This target is a phosphoesterase from Halobacteroidaceae, a member of the broad class of enzymes that cleave phosphate ester bonds. The sequence may be only one domain of it.

Target sequence: MKLAIFSDSHGYGDRIKQVVESLSDIDYILYAGDVLKDLDAINVPKGVELVAVKGNCDYRTEYPEDRVINIDESKIFLTHGHKYNIKRGLDRLYYKARELDSNIVIFGHTHCRCAIEEDGILFFNPGSISIPRDGKKASYGLVEINNSIIKYKHIDFA

The site combines several surfaces. Loop residues Glu73, Asp101, Asn103, Asp119, Gly120 and Ser148 supply acidic and polar groups. Strand residues Glu117, Leu122, Ile149, Ile150, Lys151 and Tyr152 offer greasy patches and exposed backbone, and Arg98 adds positive charge from a helix.

The binder is a nanobody, numbered sequentially along the chain shown.

Starting binder: QVQLVESGGGLVQAGGSLRLSCAASGFTISSSSAYWYRQAPGKEREWVAAIYSSGGRTRYADSVKGRFTISRDNAKNTVYLQMNSLKPEDTAVYYCNVRRSLGGGMMEVYWGQGTQVTVSA

Here is the predicted structure of the unmutated complex.
Amino acid sequence: MKLAIFSDSHGYGDRIKQVVESLSDIDYILYAGDVLKDLDAINVPKGVELVAVKGNCDYRTEYPEDRVINIDESKIFLTHGHKYNIKRGLDRLYYKARELDSNIVIFGHTHCRCAIEEDGILFFNPGSISIPRDGKKASYGLVEINNSIIKYKHIDFA
Amino acid sequence: QVQLVESGGGLVQAGGSLRLSCAASGFTISSSSAYWYRQAPGKEREWVAAIYSSGGRTRYADSVKGRFTISRDNAKNTVYLQMNSLKPEDTAVYYCNVRRSLGGGMMEVYWGQGTQVTVSA
Repeated sequence: MKLAIFSDSHGYGDRIKQVVESLSDIDYILYAGDVLKDLDAINVPKGVELVAVKGNCDYRTEYPEDRVINIDESKIFLTHGHKYNIKRGLDRLYYKARELDSNIVIFGHTHCRCAIEEDGILFFNPGSISIPRDGKKASYGLVEINNSIIKYKHIDFA
Repeated sequence: QVQLVESGGGLVQAGGSLRLSCAASGFTISSSSAYWYRQAPGKEREWVAAIYSSGGRTRYADSVKGRFTISRDNAKNTVYLQMNSLKPEDTAVYYCNVRRSLGGGMMEVYWGQGTQVTVSA
């Protein structure tokens, strides 16, 4: 299973569209919020599942704050992260991941890339596809789950 | 092939004890984080206990603190769950879960098949 992961597009939905159109053989598009309206720009490929959560800038929406999905032997916790105060650290997110039986946590909010493994849990922030705040290029994530093996990386948006 | 095999489940009366084992093959348990989970009929799987690769620290769900002890034996490549003072609400299928880093943006997650624990009143 291949996952394309985006966050914090803040009006740049066309960047997500460009990336999705350039990718082949993805199974999921995950969106960690801010702002959900950007998803209107995307033509979701046939057979691809879009999973999204609202961020702190998303109002009047039926999208949830948190989602949990199962893929092969992994459980993915998707959140924007603002309700877990992640700008001050990952402790609350870590506790929540253990409560949810999740081994992959995907979040946004900080506009900073993150790929940290702690106690068998992957904490992954794709960075912002539009307005990065870590001194790096705009980015998205690729995560591949194949039975028991998880591969993850950040991809620069040109 | 990596394999986790749980054993030691069964029927026990309330107040009794059981020791669950999770025997690993195809990798070394000592460098991994290991978890026990349980799932009662009609309920979601819940975390019970963990033993971490870093420092060998242990943690427990509030519902089992003081009654359950997680441990590992590196020579036997096995993780244990000692369950004392069992209650009917401890009735569930118990699962072993092991996680490790491979480095270079890769990690592994393995589950056992589960072992049934039934606690009668």

Its CDR3 runs along the target's strands, with backbone hydrogen bonds to Ser148, Ile150 and Tyr152, while CDR1 and CDR2 cover Asp119 and Arg98. The best design so far is called the template, and a variant replaces it only when predicted to bind better. Structures and outcomes alike are computed, and no experiment stands behind them.

### Step 1: Four positions in CDR3

The predicted verdict on p.Arg99Asn, p.Ser101Arg, p.Leu102Phe and p.Glu108Asp together is greatly reduced binding, so the template stays. In the template, the binder's Arg99 lies against the target's Asn103 and Gly120, Ser101 hydrogen-bonds to Glu117, Glu108 rests on Ile149, and Leu102 only grazes Ile149. The variant has no reliable modelled placement, so its new contacts cannot be read, nor can blame be assigned to one substitution.

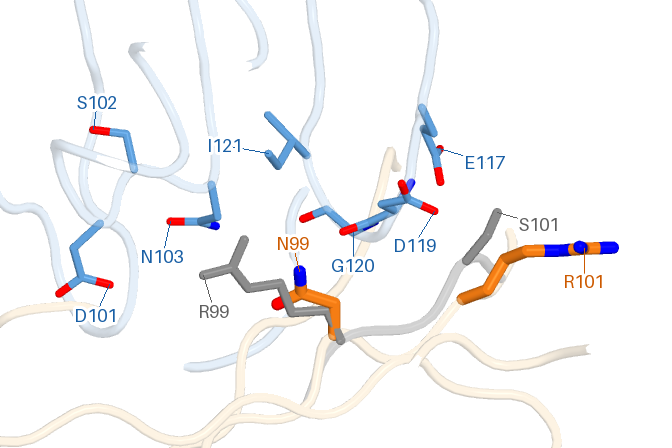
The binder's p.Arg99Asn and p.Ser101Arg, laid onto the earlier design's pose, with old side chains in gray, new ones in orange and target residues including Asn103, Glu117 and Gly120 in blue. Each close-up shows one of several predicted models, with close polar atoms joined by dashes; the text counts only contacts that most of the models share.

### Step 2: CDR1 and CDR3 together

As a variant of the template, the combination of p.Ser33His, p.Ser101Arg, p.Met107Trp and p.Val109Tyr is predicted to be a far weaker binder of the target. The template is kept. Its Met107 nestles among Glu117, Gly120, Leu122 and Ile150, and Val109 pairs with Ser148 through backbone. Three of the four replacements are much bulkier, which may be hard to fit, but the model settles on no dependable pose that could show which one matters.

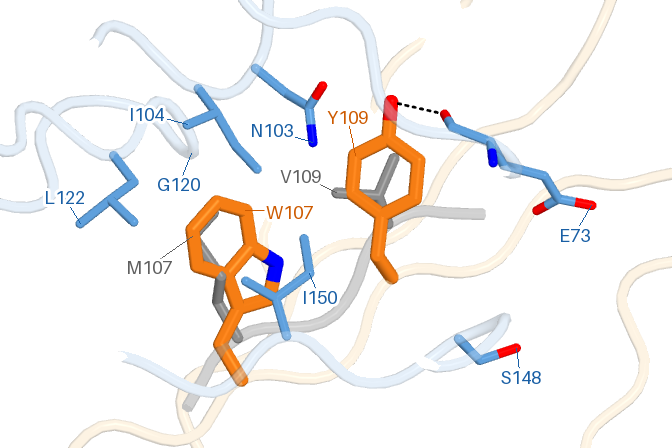
The binder's p.Met107Trp and p.Val109Tyr near the target's Glu73, Leu122, Ser148 and Ile150.

### Step 3: Position 107

Consider p.Met107Arg. Relative to the template, the predicted affinity of this binder for the target is greatly lowered, and the template is unchanged. Met107 touches the target's Leu122 and Ile150 as well as Glu117 and Gly120. Arginine brings a charge to this partly greasy spot, a likely cost, although the variant's own contacts cannot be modelled with confidence.

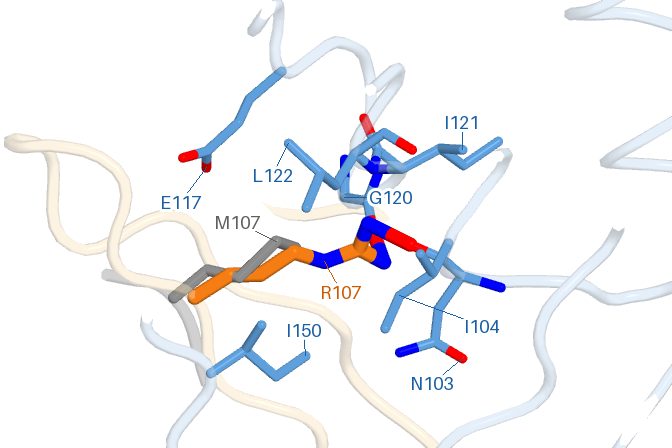
The binder's p.Met107Arg near the target's Glu117, Gly120, Leu122 and Ile150.

### Step 4: Position 101

The predicted verdict on p.Ser101Thr is reduced binding, and the template stays. Threonine keeps serine's hydrogen bond to the target's Glu117 and also rests against it. Elsewhere, the binder's Arg99 gains a salt bridge with Asp101, while Met106 replaces Glu108 as a neighbor of Ile149. These contacts do not explain the drop; the extra bulk of threonine is one possibility.

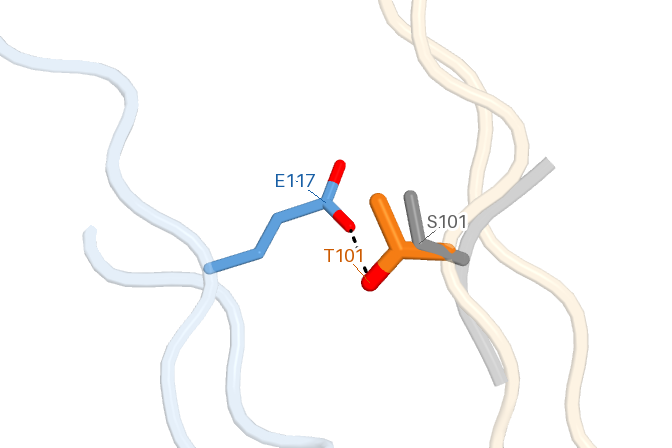
The binder's p.Ser101Thr beside the target's Glu117.

### Step 5: Position 30

As a variant of the template, p.Ser30Ile is predicted to be about as effective a binder of the target, so the template is not replaced. This CDR1 residue has no lasting contact with the target as serine or as isoleucine, which probably accounts for the small effect. A new salt bridge between the binder's Arg99 and the target's Asp101 brings no clear predicted benefit.

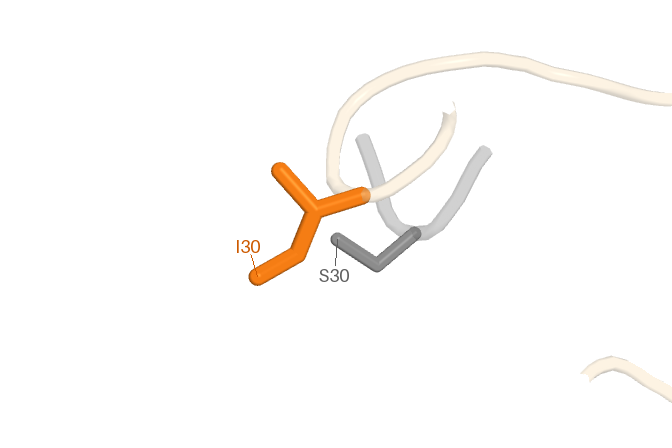
The binder's p.Ser30Ile, with no target residue close enough to be drawn.

### Step 6: Position 52

Consider p.Tyr52Phe. Relative to the template, the predicted affinity of this binder for the target is raised, and Phe52 enters the template. Tyrosine's hydrogen bond to the target's Arg98 disappears, but the ring still covers Asp119. Nearby, the binder's Trp47 now lies against Arg98 and its Arg57 forms a salt bridge with Asp119. The ring seems to matter more here than the hydroxyl.

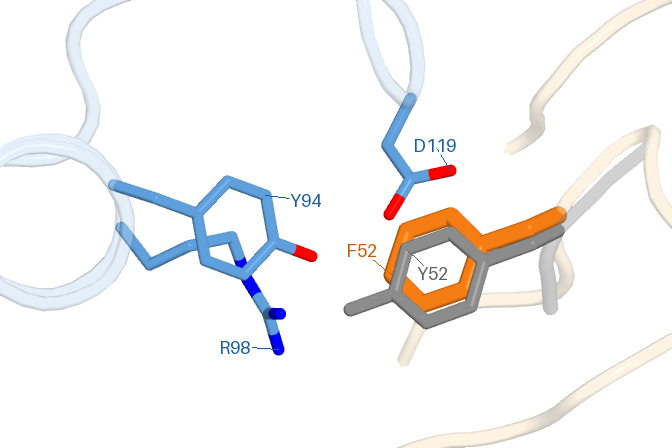
The binder's p.Tyr52Phe near the target's Tyr94, Arg98 and Asp119.

### Step 7: Position 107 with a neutral polar side chain

The predicted verdict on p.Met107Gln is greatly reduced binding, and the template with Phe52 stays. Glutamine is uncharged but still polar, and it takes over a place where methionine meets the target's Leu122 and Ile150. That mismatch is a plausible cause, though again the modelled pose is too uncertain to show what glutamine touches.

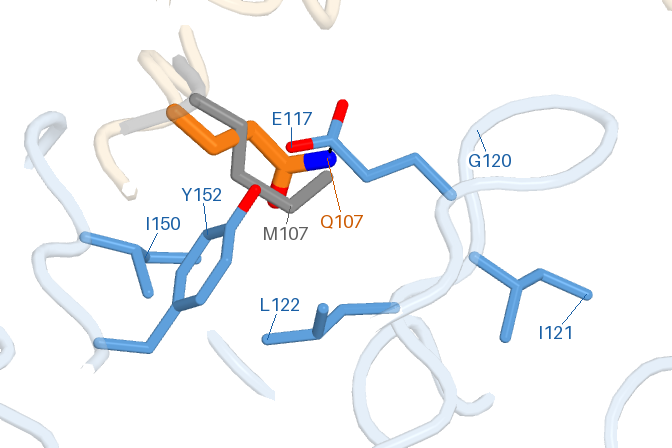
The binder's p.Met107Gln near the target's Glu117, Leu122, Ile150 and Tyr152.

### Step 8: Position 105

As a variant of the template, p.Gly105Asn is predicted to be a far stronger binder of the target, and it becomes the new template. Glycine offers only backbone, which pairs with the backbone of the target's Tyr152. Asparagine keeps that pairing and lays a side chain against Tyr152. This added contact is the likely source of the gain.

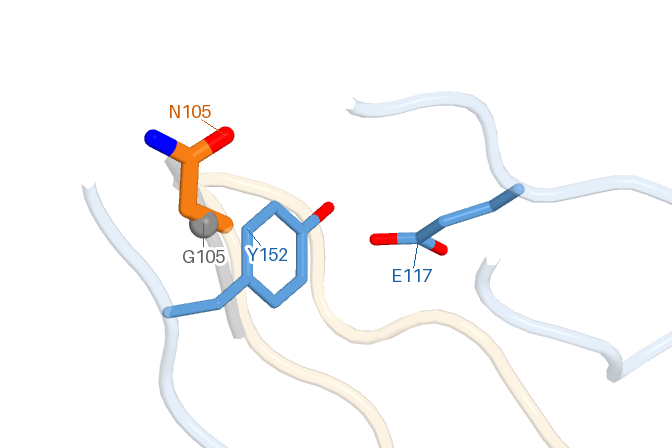
The binder's p.Gly105Asn near the target's Glu117 and Tyr152.

### Step 9: Four positions across the CDRs

Consider p.Tyr35Leu, p.Phe52Asn, p.Arg99Ile and p.Glu108Tyr together. Relative to the template, the predicted affinity of this binder for the target is greatly lowered, and the template stays. Tyr35 hydrogen-bonds to the backbone of the target's Asp119, Phe52 covers Asp119, Arg99 touches Asn103 and Gly120, and Glu108 meets Ile149. The variant's placement is unreliable, and the separate effects cannot be untangled.

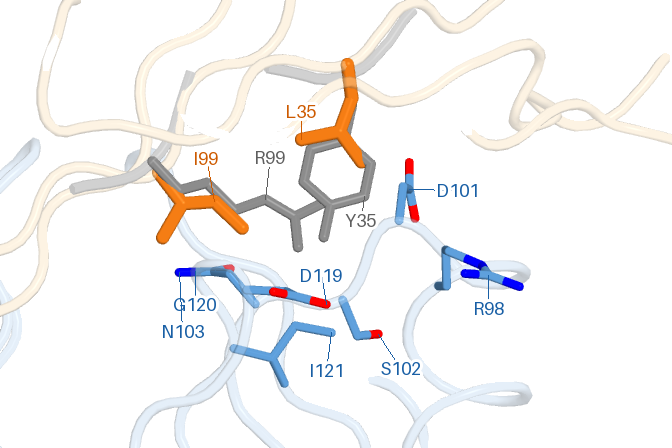
The binder's p.Arg99Ile and p.Tyr35Leu, laid onto the earlier design's pose, near the target's Arg98, Asn103, Asp119 and Gly120.

### Step 10: Position 110

The predicted verdict on p.Tyr110Val is reduced binding, so Tyr110 remains in the template. Tyrosine lies against the target's Ser148, whereas valine makes no lasting contact, probably because it is smaller. Arg99 and Tyr37 of the binder gain polar contacts with Asp101, but Arg45 loses its salt bridge there, and Met107 loses touch with Tyr152.

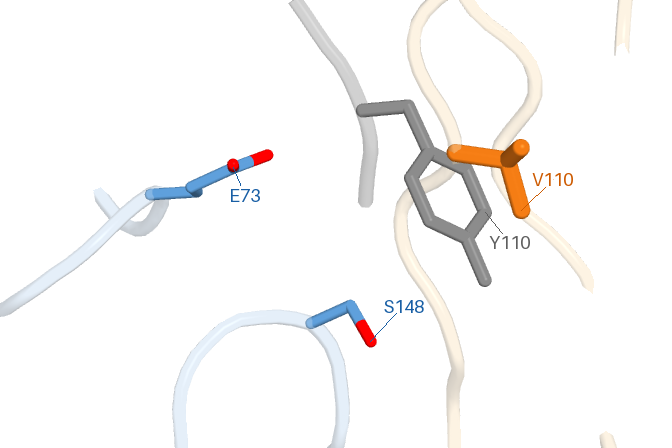
The binder's p.Tyr110Val near the target's Glu73 and Ser148.

### Step 11: Position 35

As a variant of the template, p.Tyr35Leu is predicted to be a far weaker binder of the target, and the template keeps Tyr35. Tyrosine's side chain hydrogen-bonds to the backbone of the target's Asp119. Leucine's side chain cannot form such a bond and merely brushes Arg98, a likely reason for the loss. The binder's Trp111 also gives up its hydrogen bond to the backbone of Glu73.

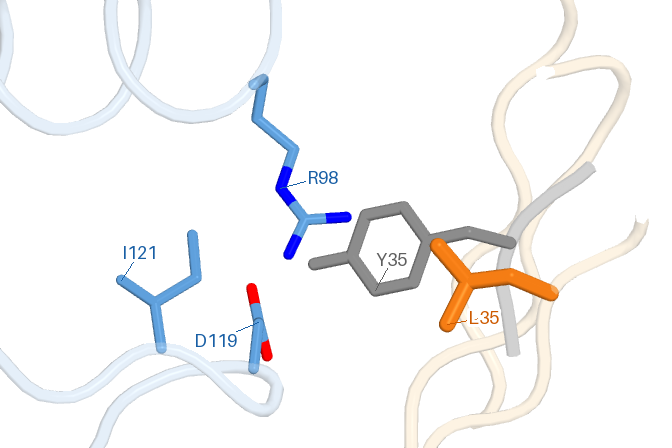
The binder's p.Tyr35Leu near the target's Arg98, Asp119 and Ile121.

### Step 12: Positions 52 and 105

Consider p.Phe52Ser with p.Asn105Gly. Relative to the template, the predicted affinity of this binder for the target is greatly lowered, so both template residues stay. Serine has only slight contact with the target's Asp119, where phenylalanine covered it. Glycine keeps the backbone pairing with Tyr152 but loses asparagine's side-chain contact. Both changes shrink the contact surface, and this step cannot apportion the damage.

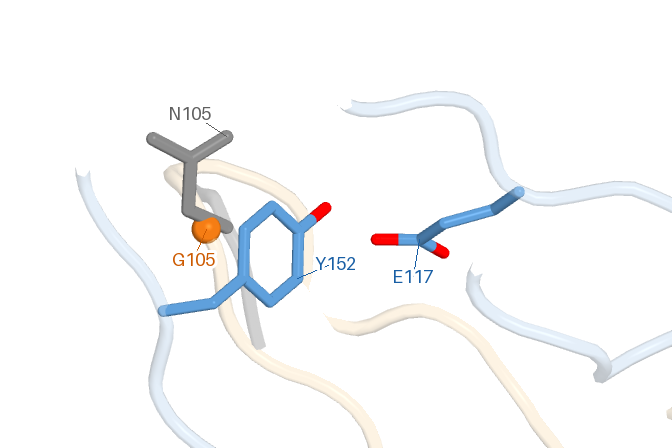
The binder's p.Asn105Gly near the target's Glu117 and Tyr152.

### Step 13: Arginine at 107 in the newer template

The predicted verdict on p.Met107Arg, now alongside Phe52 and Asn105, is greatly reduced binding; the template stays. This time the pose is readable. Arginine forms a salt bridge with the target's Glu117 and a hydrogen bond to the backbone of Gly120, yet it gives up methionine's contacts with Ile121 and Ile150. The binder's Ser101 also loses its bond to Glu117. The new polar contacts apparently do not repay the lost greasy ones.

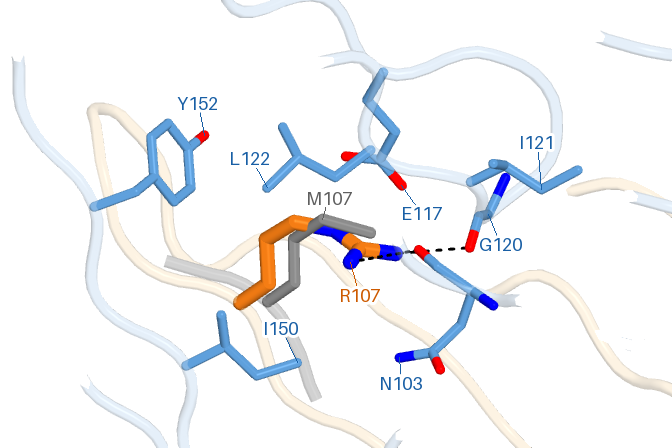
The binder's p.Met107Arg near the target's Glu117, Ile121, Leu122, Ile150 and Tyr152.

### Step 14: Positions 33 and 106

As a variant of the template, p.Ser33Asp with p.Met106Ile is predicted to be a stronger binder of the target, and both enter the template. Asp33 sits uncomfortably near the like-charged Asp119, but its side chain hydrogen-bonds to the backbone of Gly120, which may compensate. Ile106 rests on Lys151 much as methionine did. The two contributions remain unseparated.

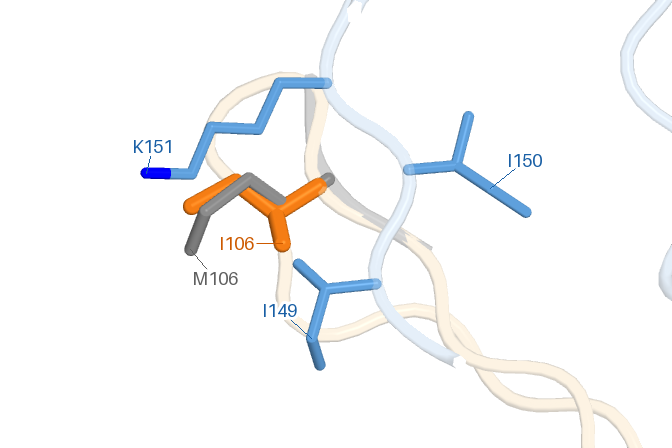
The binder's p.Met106Ile near the target's Ile149, Ile150 and Lys151.

### Step 15: Four positions in CDR2 and CDR3

Consider p.Ser54Lys, p.Asn105Gly, p.Glu108Ala and p.Val109Asn together. Relative to the template, the predicted affinity of this binder for the target is raised, and all four are carried forward. Lys54 gains a salt bridge with Glu118, a natural match of charges. Asn109 hydrogen-bonds to the backbone of Glu73 while keeping its backbone pairing with Ser148. Gly105 gives up side-chain contacts with Tyr152, and Ala108 touches Ile149 only lightly. The gain belongs to the set, not to any one member.

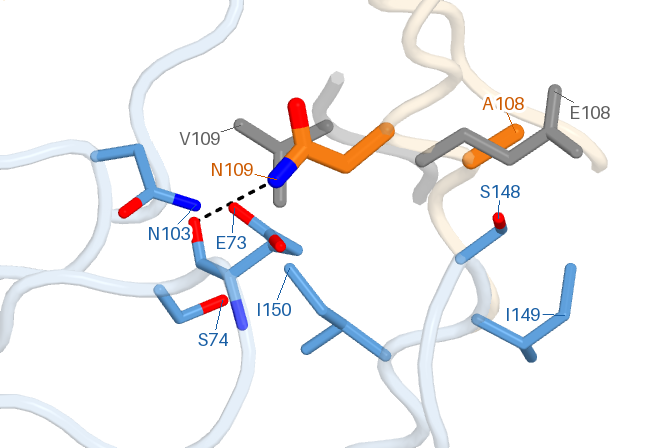
The binder's p.Val109Asn and p.Glu108Ala near the target's Glu73, Asn103, Ser148 and Ile149.

### Step 16: Position 108

The predicted verdict on p.Ala108Val is reduced binding, and the template keeps Ala108. Both side chains make only light contact with the target's Ser148 and Ile149, so the contacts do not explain the result. Valine's greater bulk may be poorly accommodated.

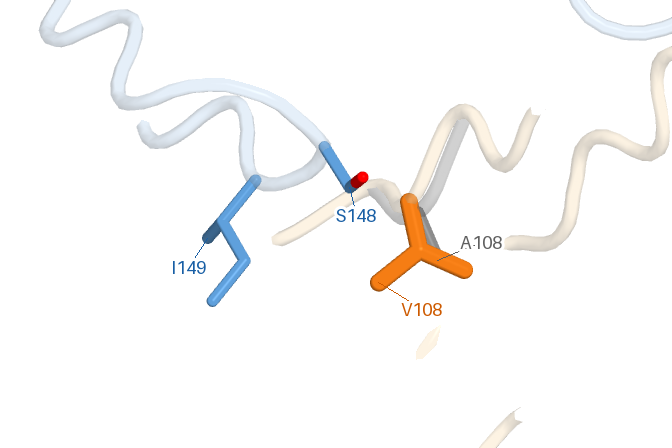
The binder's p.Ala108Val near the target's Ser148 and Ile149.

### Step 17: Serine at 52 on its own

As a variant of the template, p.Phe52Ser is predicted to be a far weaker binder of the target, so Phe52 stays. Serine scarcely reaches Asp119, and the binder's Trp47 no longer lies against Arg98. Loss of the broad aromatic ring is the likely cause, here without any accompanying substitution.

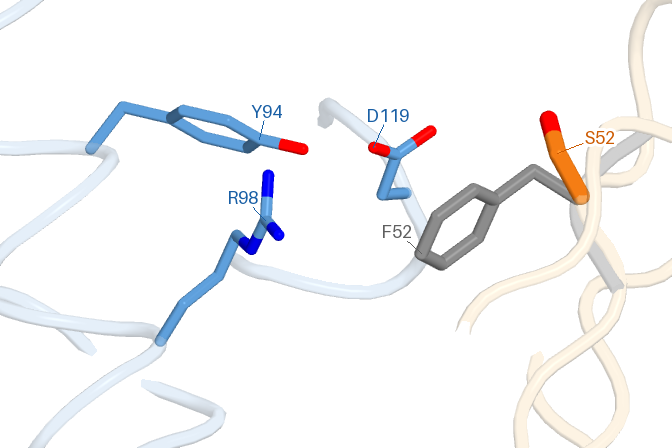
The binder's p.Phe52Ser near the target's Tyr94, Arg98 and Asp119.

### Step 18: Positions 33 and 108

Consider p.Asp33Ser with p.Ala108Ser. Relative to the template, the predicted affinity of this binder for the target is lowered, and the template stands. Ser33 still touches Asp119 but loses the hydrogen bond to the backbone of Gly120. Ser108 makes the same light contacts as alanine. The visible loss is therefore at 33, though the pair was not separated.

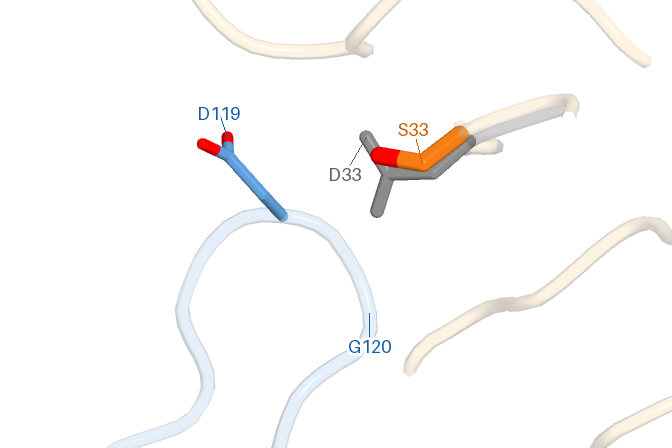
The binder's p.Asp33Ser near the target's Asp119 and Gly120.

### The overall best

The template from step 15 remains the best, and it is predicted to bind far better than the starting binder. It differs from the start by p.Ser33Asp, p.Tyr52Phe, p.Ser54Lys, p.Met106Ile, p.Glu108Ala and p.Val109Asn; position 105 is glycine again.

Final binder: QVQLVESGGGLVQAGGSLRLSCAASGFTISSSDAYWYRQAPGKEREWVAAIFSKGGRTRYADSVKGRFTISRDNAKNTVYLQMNSLKPEDTAVYYCNVRRSLGGGIMANYWGQGTQVTVSA

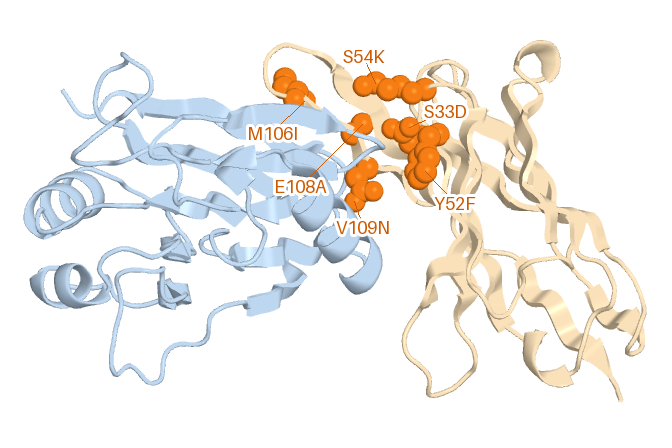
The whole final complex, with the target in pale blue, the binder in pale orange and the side chains that differ from the start as orange spheres.

### What this target wants from a binder

The predictions favor a greasy, flexible methionine at 107, facing the target's Leu122 and Glu117. Arginine and glutamine each fail there alone, even when arginine finds a salt bridge. They also favor an aromatic ring at 52 over Asp119, with phenylalanine ahead of tyrosine and serine far behind, and tyrosines at 35 and 110, where smaller aliphatic side chains do worse.

At 101, small serine suits Glu117 better than threonine. At 108, alanine is preferred to valine. Position 105 depends on context: asparagine helps strongly on its own, yet glycine returns within a winning set. Its backbone pairing with Tyr152 persists in every readable model.

Support is less certain for Asp33 reaching the backbone of Gly120, Lys54 facing Glu118, Asn109 reaching the backbone of Glu73, and Ile106 on Lys151, since each arrives in a group. Position 30, away from the target, offers little leverage.

What to avoid, on these predictions, is polarity at 107, loss of the ring at 52 and loss of the tyrosine at 35. A new salt bridge is no guarantee of a gain if greasy contact is lost to make it.